# Side-chain swaps in a minibinder against peroxiredoxin-5

The target is mitochondrial peroxiredoxin-5.

Target sequence: MIGKPLPDVTLPAIVPGKPGSGTLTGKPRLINIFASWCIPCIAEAPQLMRLKTLGVPIEGIAIRDTTPALTAFLRQNGDPYASIGDDRQSAVQLALGSSGVPESFVVDGQGRIVLQHVGDIRASDVAGIAAAVKAAR

Starting binder sequence: MSRPMRRLAEIVRRFWAAHGDAIPSESSVDALARILGASEARIREWTRELRAYARRHGGYDELLR

Modelled complex:
């Protein structure tokens, strides 16, 4: 997926007070495919919170999830997301070639993928992801 | 019940609500070890104990009160 644009898909909001996703242009950012039922997604939450404190905008794409479950997940594990889109049909997940959760993508200001991270983000990954976001234009 | 065991039960309960009676996969053992600060062997032991508990008591409700 490196060098390819994000799919042209608008995802509805699912968490009260958070916009959905669907912007193909904008600032460089991290796209995070996740679910409240995903155990490795719990493990990566501290790293996503650290990326947020480093100024990385994070867009979440929720897979087969519900508003109550996501709300509880964010309360228990922290809320690093600027937006969360409801990918109820797995359309974005499939278009990105992602077969599992979690998976993350750094995108540039033109919506092109510049880094792909399969699986949960580890503490050792944080600096490299933050640098990729800063370097992307 | 110990604090790590209670935390594990909370996580497993959510996973089961999403997937029915499925036990978390081996790939989740590594993540649980990082979440709970325990060895993978300890996670496997605790998961077995919680599965046995759930079978005896019809779930985790009393445990998580």
């Amino acid at each position: 997926m490196i060098g390819k644009p994000l799919p042209d898909v608008t995802l509805p909001a699912i968490v009260p007070g958070k916009p959905g996703s669907g912007t193909l242009t904008g600032k460089p950012r991290l796209i995070n495919i996740f679910a409240s039922w995903c155990i490795p997604c719990i493990a990566e939450a501290p790293q996503l919170m650290r990326l947020k404190t480093l100024g990385v905008p994070i867009e979440g794409i929720a897979i087969r999830d519900t508003t109550p479950a996501l709300t509880a997940f964010l309360r228990q594990n922290g809320d690093p997301y600027a937006s969360i889109g409801d990918d109820r049909q797995s359309a974005v997940q499939l278009a990105l070639g992602s077969s599992g959760v979690p998976e993350s993508f750094v995108v540039d200001g033109q919506g092109r993928i510049v880094l792909q991270h399969v699986g949960d983000i580890r503490a050792s990954d944080v600096a490299g992801i933050a640098a990729a976001v800063k370097a992307a234009r | 019940m110990s604090r790590p065991m209670r935390r594990l039960a909370e996580i497993v309960r959510r996973f089961w609500a999403a997937h029915g009676d499925a036990i978390p996969s081996e790939s989740s053992v590594d993540a649980l070890a990082r979440i709970l600060g325990a060895s993978e062997a300890r996670i496997r032991e605790w998961t077995r104990e919680l599965r046995a508990y759930a079978r005896r008591h019809g779930g985790y409700d009393e445990l998580l009160r």

All structures and binding effects described here are predicted by computation, and none is measured experimentally.

## 1. H19V and A31L

In the starting binder, His19 on helix 1 rests against the target's Trp37, and Ala31 on helix 2 against its Ile39 and Pro40. Swapping them for valine and leucine is predicted to weaken binding.

The variant cannot be placed reliably on the target. Leucine may crowd a space suited to alanine, or valine may fall short of Trp37. Neither swap is kept.

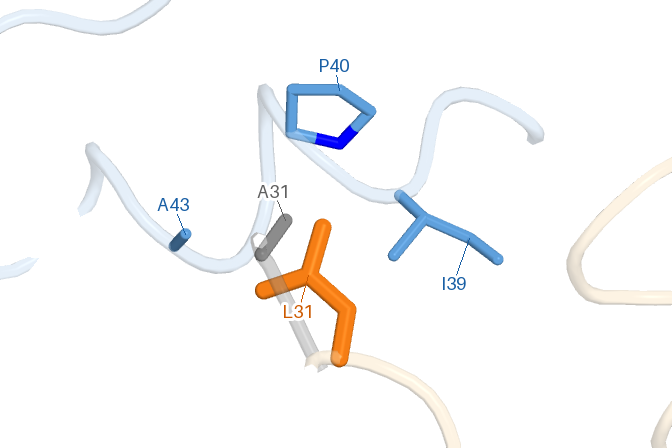
A31L beside target Ile39, Pro40 and Ala43, with the old side chain gray, the new one orange and target residues blue. Dashes in these pictures mark polar contacts in a single prediction; some don't hold up in repeat predictions, and the text doesn't count them.

## 2. R34W

Binder Arg34, on helix 2, forms a salt bridge with target Asp120 and lies against target Arg122, despite the two arginines' like charges. With tryptophan here, predicted affinity decreases.

The modelled complex is too uncertain to show new contacts. A neutral indole ring cannot form a salt bridge, however, so losing the pairing with Asp120 is a likely cause.

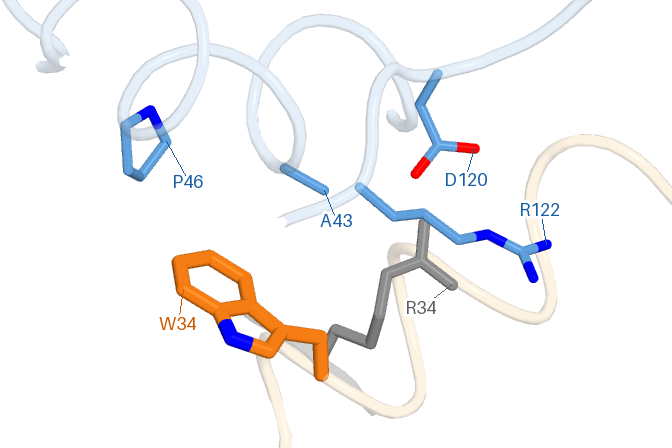
R34W with target Ala43, Pro46, Asp120 and Arg122.

## 3. R14Q and S28W

Binder Arg14, on helix 1, hydrogen-bonds to target Gln76, while binder Ser28, on helix 2, touches target Ile39. Replacing them with glutamine and tryptophan leaves predicted affinity about the same.

No dependable binding geometry emerges, but the result suggests that neither original side chain is essential. The starting design remains the running best.

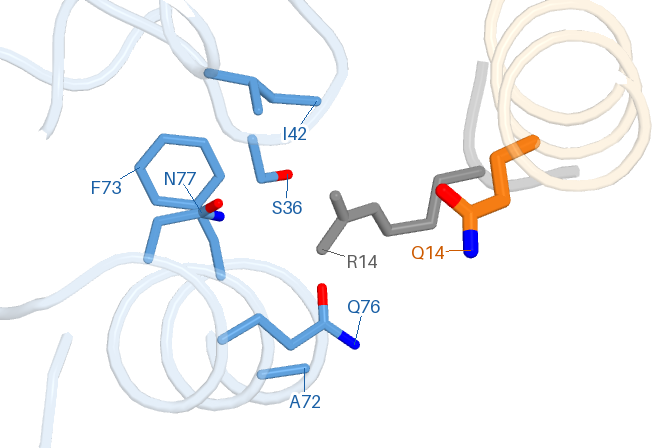
R14Q with target Ser36, Ile42, Phe73, Gln76 and Asn77.

## 4. R14F and R34Q

This variant replaces both the binder arginine that meets target Gln76 and the one that pairs with target Asp120. The predicted effect is negative.

Where the new side chains lie is uncertain. Phenylalanine cannot keep the hydrogen bond, and glutamine has no charge for the salt bridge. The latter loss echoes variant 2, though either swap could contribute.

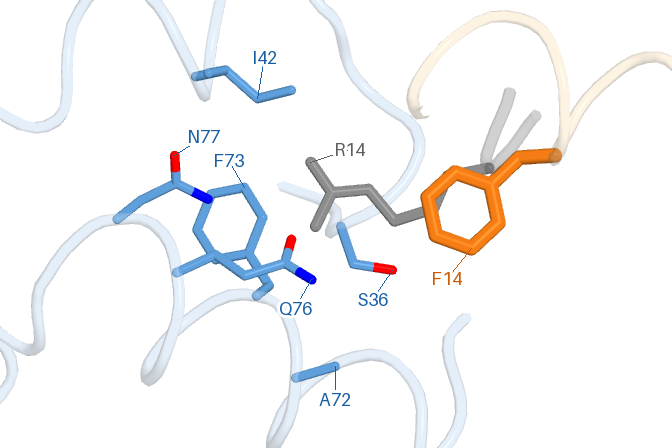
R14F, laid onto the earlier design's pose, near target Ser36, Phe73 and Gln76.

## 5. S28D

Binder Ser28, which sits against target Ile39, becomes aspartate. This single swap is predicted to strengthen binding, and the variant becomes the running best.

Asp28 touches the same isoleucine, so its contacts do not explain the gain. One possibility lies within the binder: a negative charge near the beginning of a helix often stabilizes it, and could steady helix 2.

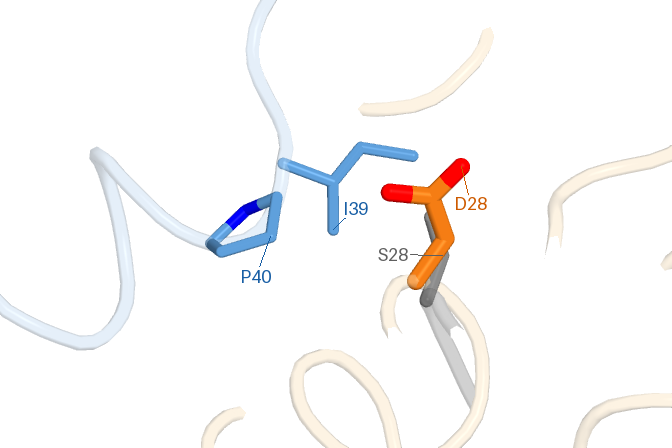
S28D beside target Ile39 and Pro40.

## 6. R14M

In the new running best, binder Arg14 lies against target Ser36 and hydrogen-bonds to target Gln76. Methionine in its place makes no appreciable difference to predicted binding.

Met14 only grazes the target's Ser36 and Trp37, and the hydrogen bond is gone. That bond therefore seems to contribute little, perhaps because water can satisfy the same polar groups. The running best keeps arginine.

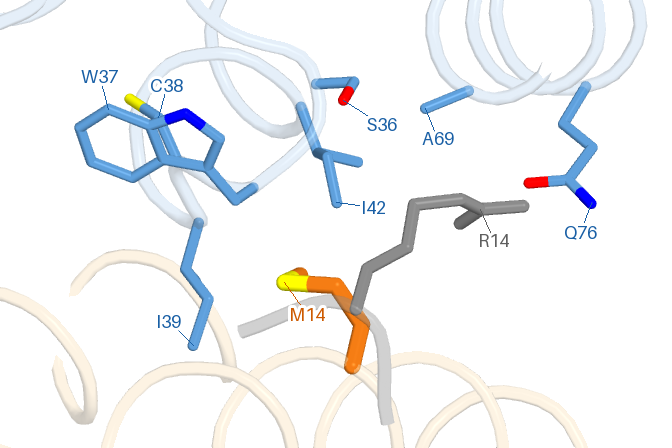
R14M with target residues including Ser36, Trp37 and Gln76.

## 7. R14T and D28W

Threonine replaces binder Arg14, the neighbor of target Ser36 and Gln76, and tryptophan replaces binder Asp28 beside target Ile39. Together they are expected to reduce affinity.

Thr14 makes only faint contact with target Ser36 and Trp37, while Trp28 covers target Ile39 and Pro40. Since position 14 tolerates methionine, losing Asp28 is the likelier cause, although the swaps are not separated. Touching more of the target does not ensure a better design.

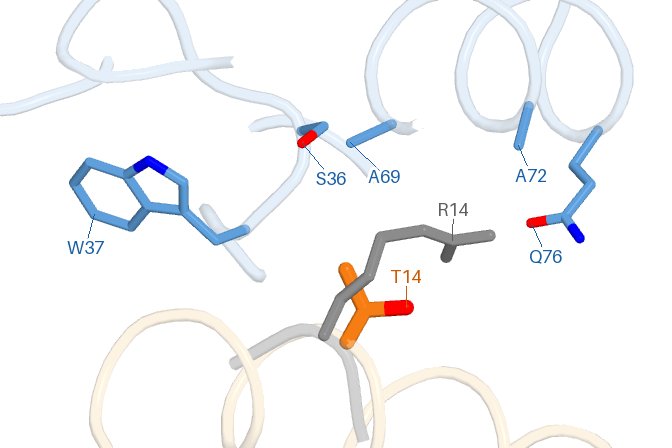
R14T near target Ser36, Trp37 and Gln76.

## 8. R34L

Leucine takes the place of binder Arg34, the partner of target Asp120 and Arg122. The swap is predicted to impair binding.

Leu34 loses both interactions and merely brushes target Ala43. As with tryptophan, a hydrophobic side chain appears to be a poor substitute for arginine's reach and positive charge.

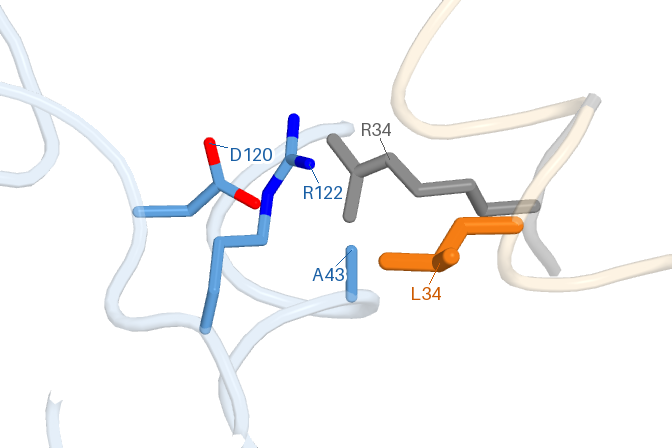
R34L with target Ala43, Asp120 and Arg122.

## 9. I35L and T47I

Binder Ile35, on helix 2, nestles against target Ile42 and Ala43, whereas binder Thr47, on helix 3, has no lasting contact with the target. Predicted affinity decreases when they become leucine and isoleucine.

Leu35 only skims those two target residues, Ile47 makes no steady contact, and binder Ala31 loses its packing with target Ile39. Isoleucine's branching may fit position 35 better than leucine's, but an effect of T47I on the fold cannot be excluded.

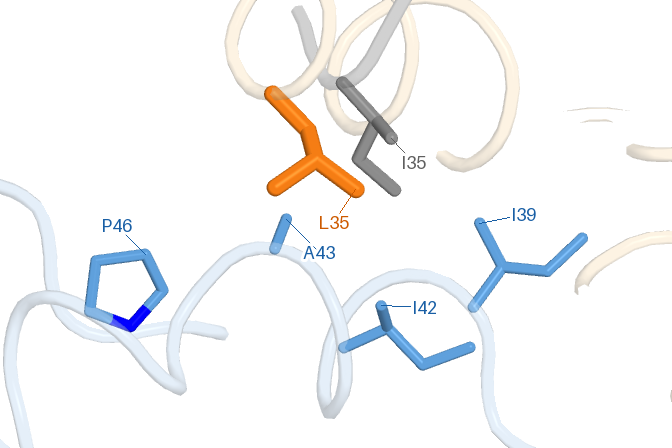
I35L with target Ile39, Ile42, Ala43 and Pro46.

## 10. R14D and F15V

Two neighbors on the binder's first helix change: Arg14, which meets target Ser36 and Gln76, and Phe15, which leans on target Ile39. Predicted affinity is essentially unchanged, and the running best stands.

Asp14 still hydrogen-bonds to Gln76, plausibly because a glutamine amide can both donate and accept. Val15 contacts target Trp37 and Ile39, while binder Ala18 loses contact with Trp37. Reversed charge and a smaller hydrophobic group thus seem tolerable, at least together.

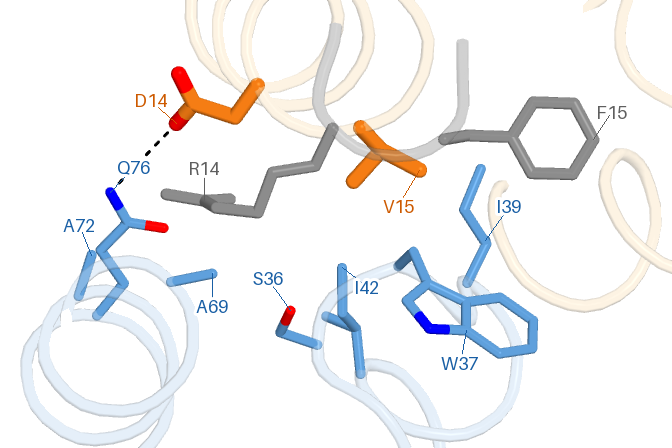
R14D and F15V near target Ser36, Trp37, Ile39 and Gln76.

## 11. H19N and S27E

Binder His19 rests on target Trp37, and binder Ser27, on helix 2, lightly touches target Pro40. Changing them to asparagine and glutamate is expected to enhance affinity. Both swaps join Asp28 in the running best.

The contacts offer no explanation: Asn19 only grazes target Trp37 and Arg64, and Glu27 has no consistent partner on the target. Glutamate might stabilize the beginning of helix 2, but neither swap can be credited alone.

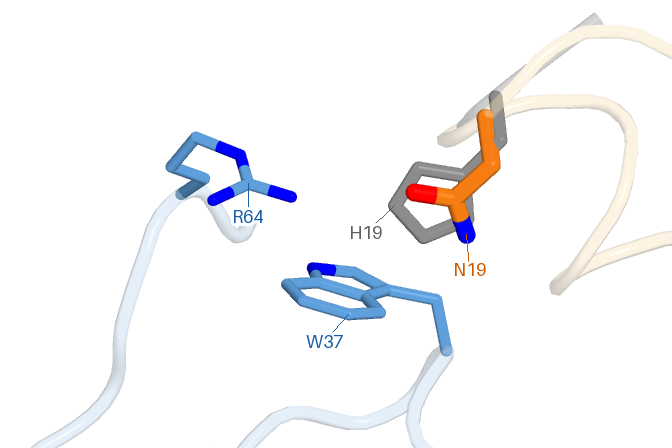
H19N beside target Trp37 and Arg64.

## 12. L32P

Binder Leu32, within helix 2, presses against target Ile39. With proline here, predicted affinity decreases sharply.

The variant has no reliable bound arrangement. Proline lacks the backbone amide hydrogen needed for helical hydrogen bonding, so it probably distorts the helix that also carries Ala31, Arg34 and Ile35, besides removing leucine's hydrophobic contact.

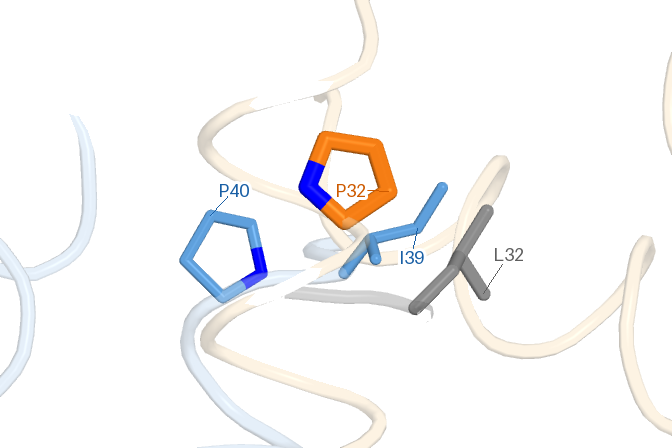
L32P, laid onto the earlier design's pose, beside target Ile39 and Pro40.

## 13. D28M and I35Y

Methionine replaces binder Asp28, next to target Ile39, and tyrosine replaces binder Ile35, next to target Ile42 and Ala43. The predicted effect is strongly negative.

New contacts cannot be assigned with confidence. Tyrosine may be too bulky for the space isoleucine fills, and removing aspartate may forfeit the gain of variant 5. Their separate shares are unknown.

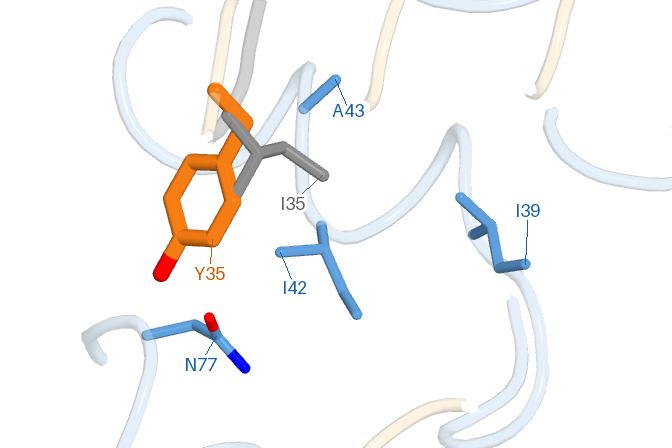
I35Y, laid onto the earlier design's pose, with target Ile39, Ile42, Ala43 and Asn77.

## 14. D28L and L32M

Binder Asp28 and Leu32 both contact target Ile39. Swapping them for leucine and methionine is predicted to weaken binding.

Met32 stays against Ile39, but Leu28 lies on target Pro40 instead, and binder Ala31 also loses contact with Ile39. The fit around this target side chain appears to loosen, even though the binder's surface is more hydrophobic.

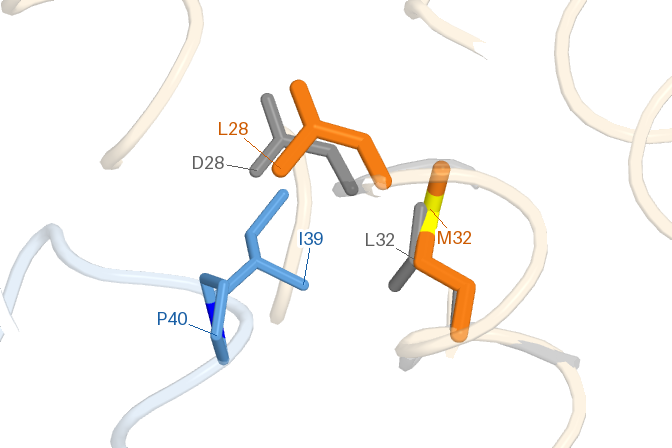
D28L and L32M beside target Ile39 and Pro40.

## 15. R14P and R34H

In the running best, binder Arg14 hydrogen-bonds to target Gln76, and binder Arg34 engages target Asp120 and Arg122. Proline and histidine at these positions are expected to reduce affinity greatly.

Pro14 scarcely reaches target Ser36 and Trp37, and His34 only brushes target Ala43 and Arg122. Histidine is shorter than arginine and mostly neutral, and the salt bridge disappears. Proline may compound that loss by disturbing helix 1.

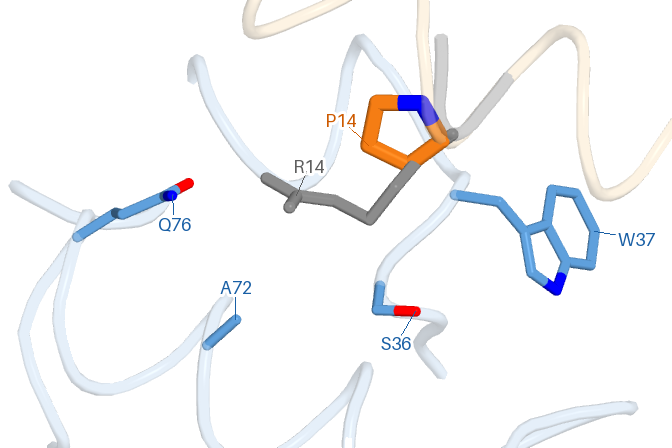
R14P with target Ser36, Trp37, Ala72 and Gln76.

## 16. A38L and Y60L

Binder Ala38 lies in a loop and binder Tyr60 on helix 4, and neither has a steady contact with the target. Leucine at both positions is predicted to improve binding greatly, making this variant the running best.

Neither leucine engages the target consistently, although binder Asn19 now settles against target Trp37. That contact alone hardly explains so large a change. Better packing within the binder might position its helices more favorably, but either swap, or both, could be responsible.

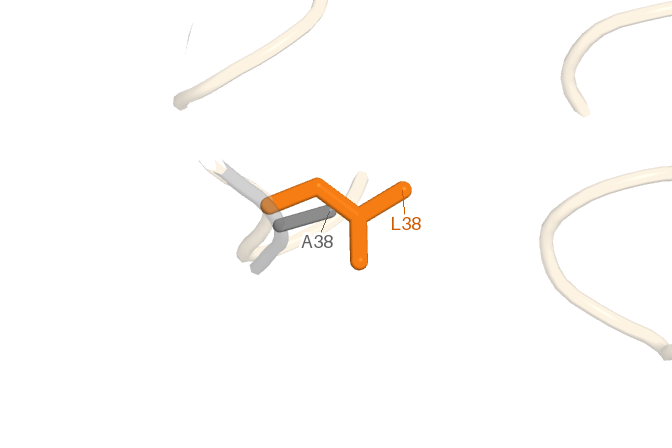
A38L, with no target residue close enough to be drawn.

## The final design

Variant 16 is the best overall. It carries H19N, S27E, S28D, A38L and Y60L, its predicted binding is far stronger than that of the start, and its interface is modelled with confidence.

Final binder sequence: MSRPMRRLAEIVRRFWAANGDAIPSEEDVDALARILGLSEARIREWTRELRAYARRHGGLDELLR

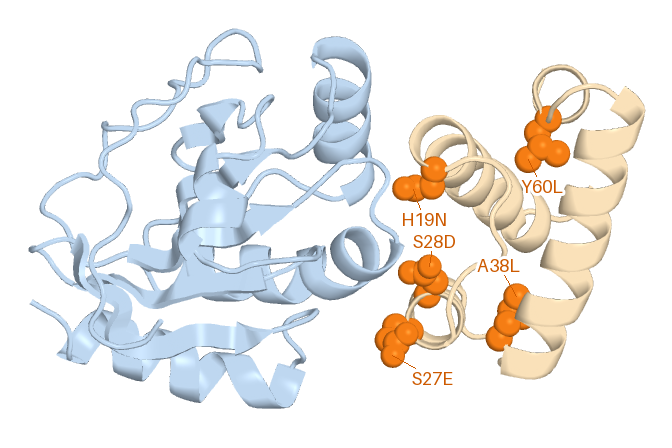
The whole final complex, with the target pale blue, the binder pale orange and side chains that differ from the start as orange spheres.

## What this target wants from a binder

The predictions favor a close, largely hydrophobic fit around target Ile39, which is met by binder Ile11, Phe15, Asp28, Ala31 and Leu32. Beside them, binder Ile35 covers target Ile42 and Ala43. Small alanine at 31, leucine at 32 and branched isoleucine at 35 are the favored choices, although most alternatives come in paired swaps.

Two charged binder residues also matter. Position 34 favors a long, positive arginine that reaches target Asp120, and every variant replacing it fares worse. Position 28 favors aspartate over serine, and no variant with a large hydrophobic residue there improves. Binder Asp30 adds a salt bridge to target Arg122, though its contribution is untested.

On helix 1, binder Ala18 and Asn19 lie against target Trp37, the Ala18 backbone hydrogen-bonds to target Arg64, and binder Arg7 hydrogen-bonds to target Asn77. Position 14 accepts varied chemistry. The predictions also favor Asn19 with Glu27, and especially Leu38 with Leu60, so residues outside the contact surface deserve attention.

They disfavor proline in the contacting helices, loss of the salt bridge to target Asp120, and added bulk where helix 2 already fits closely.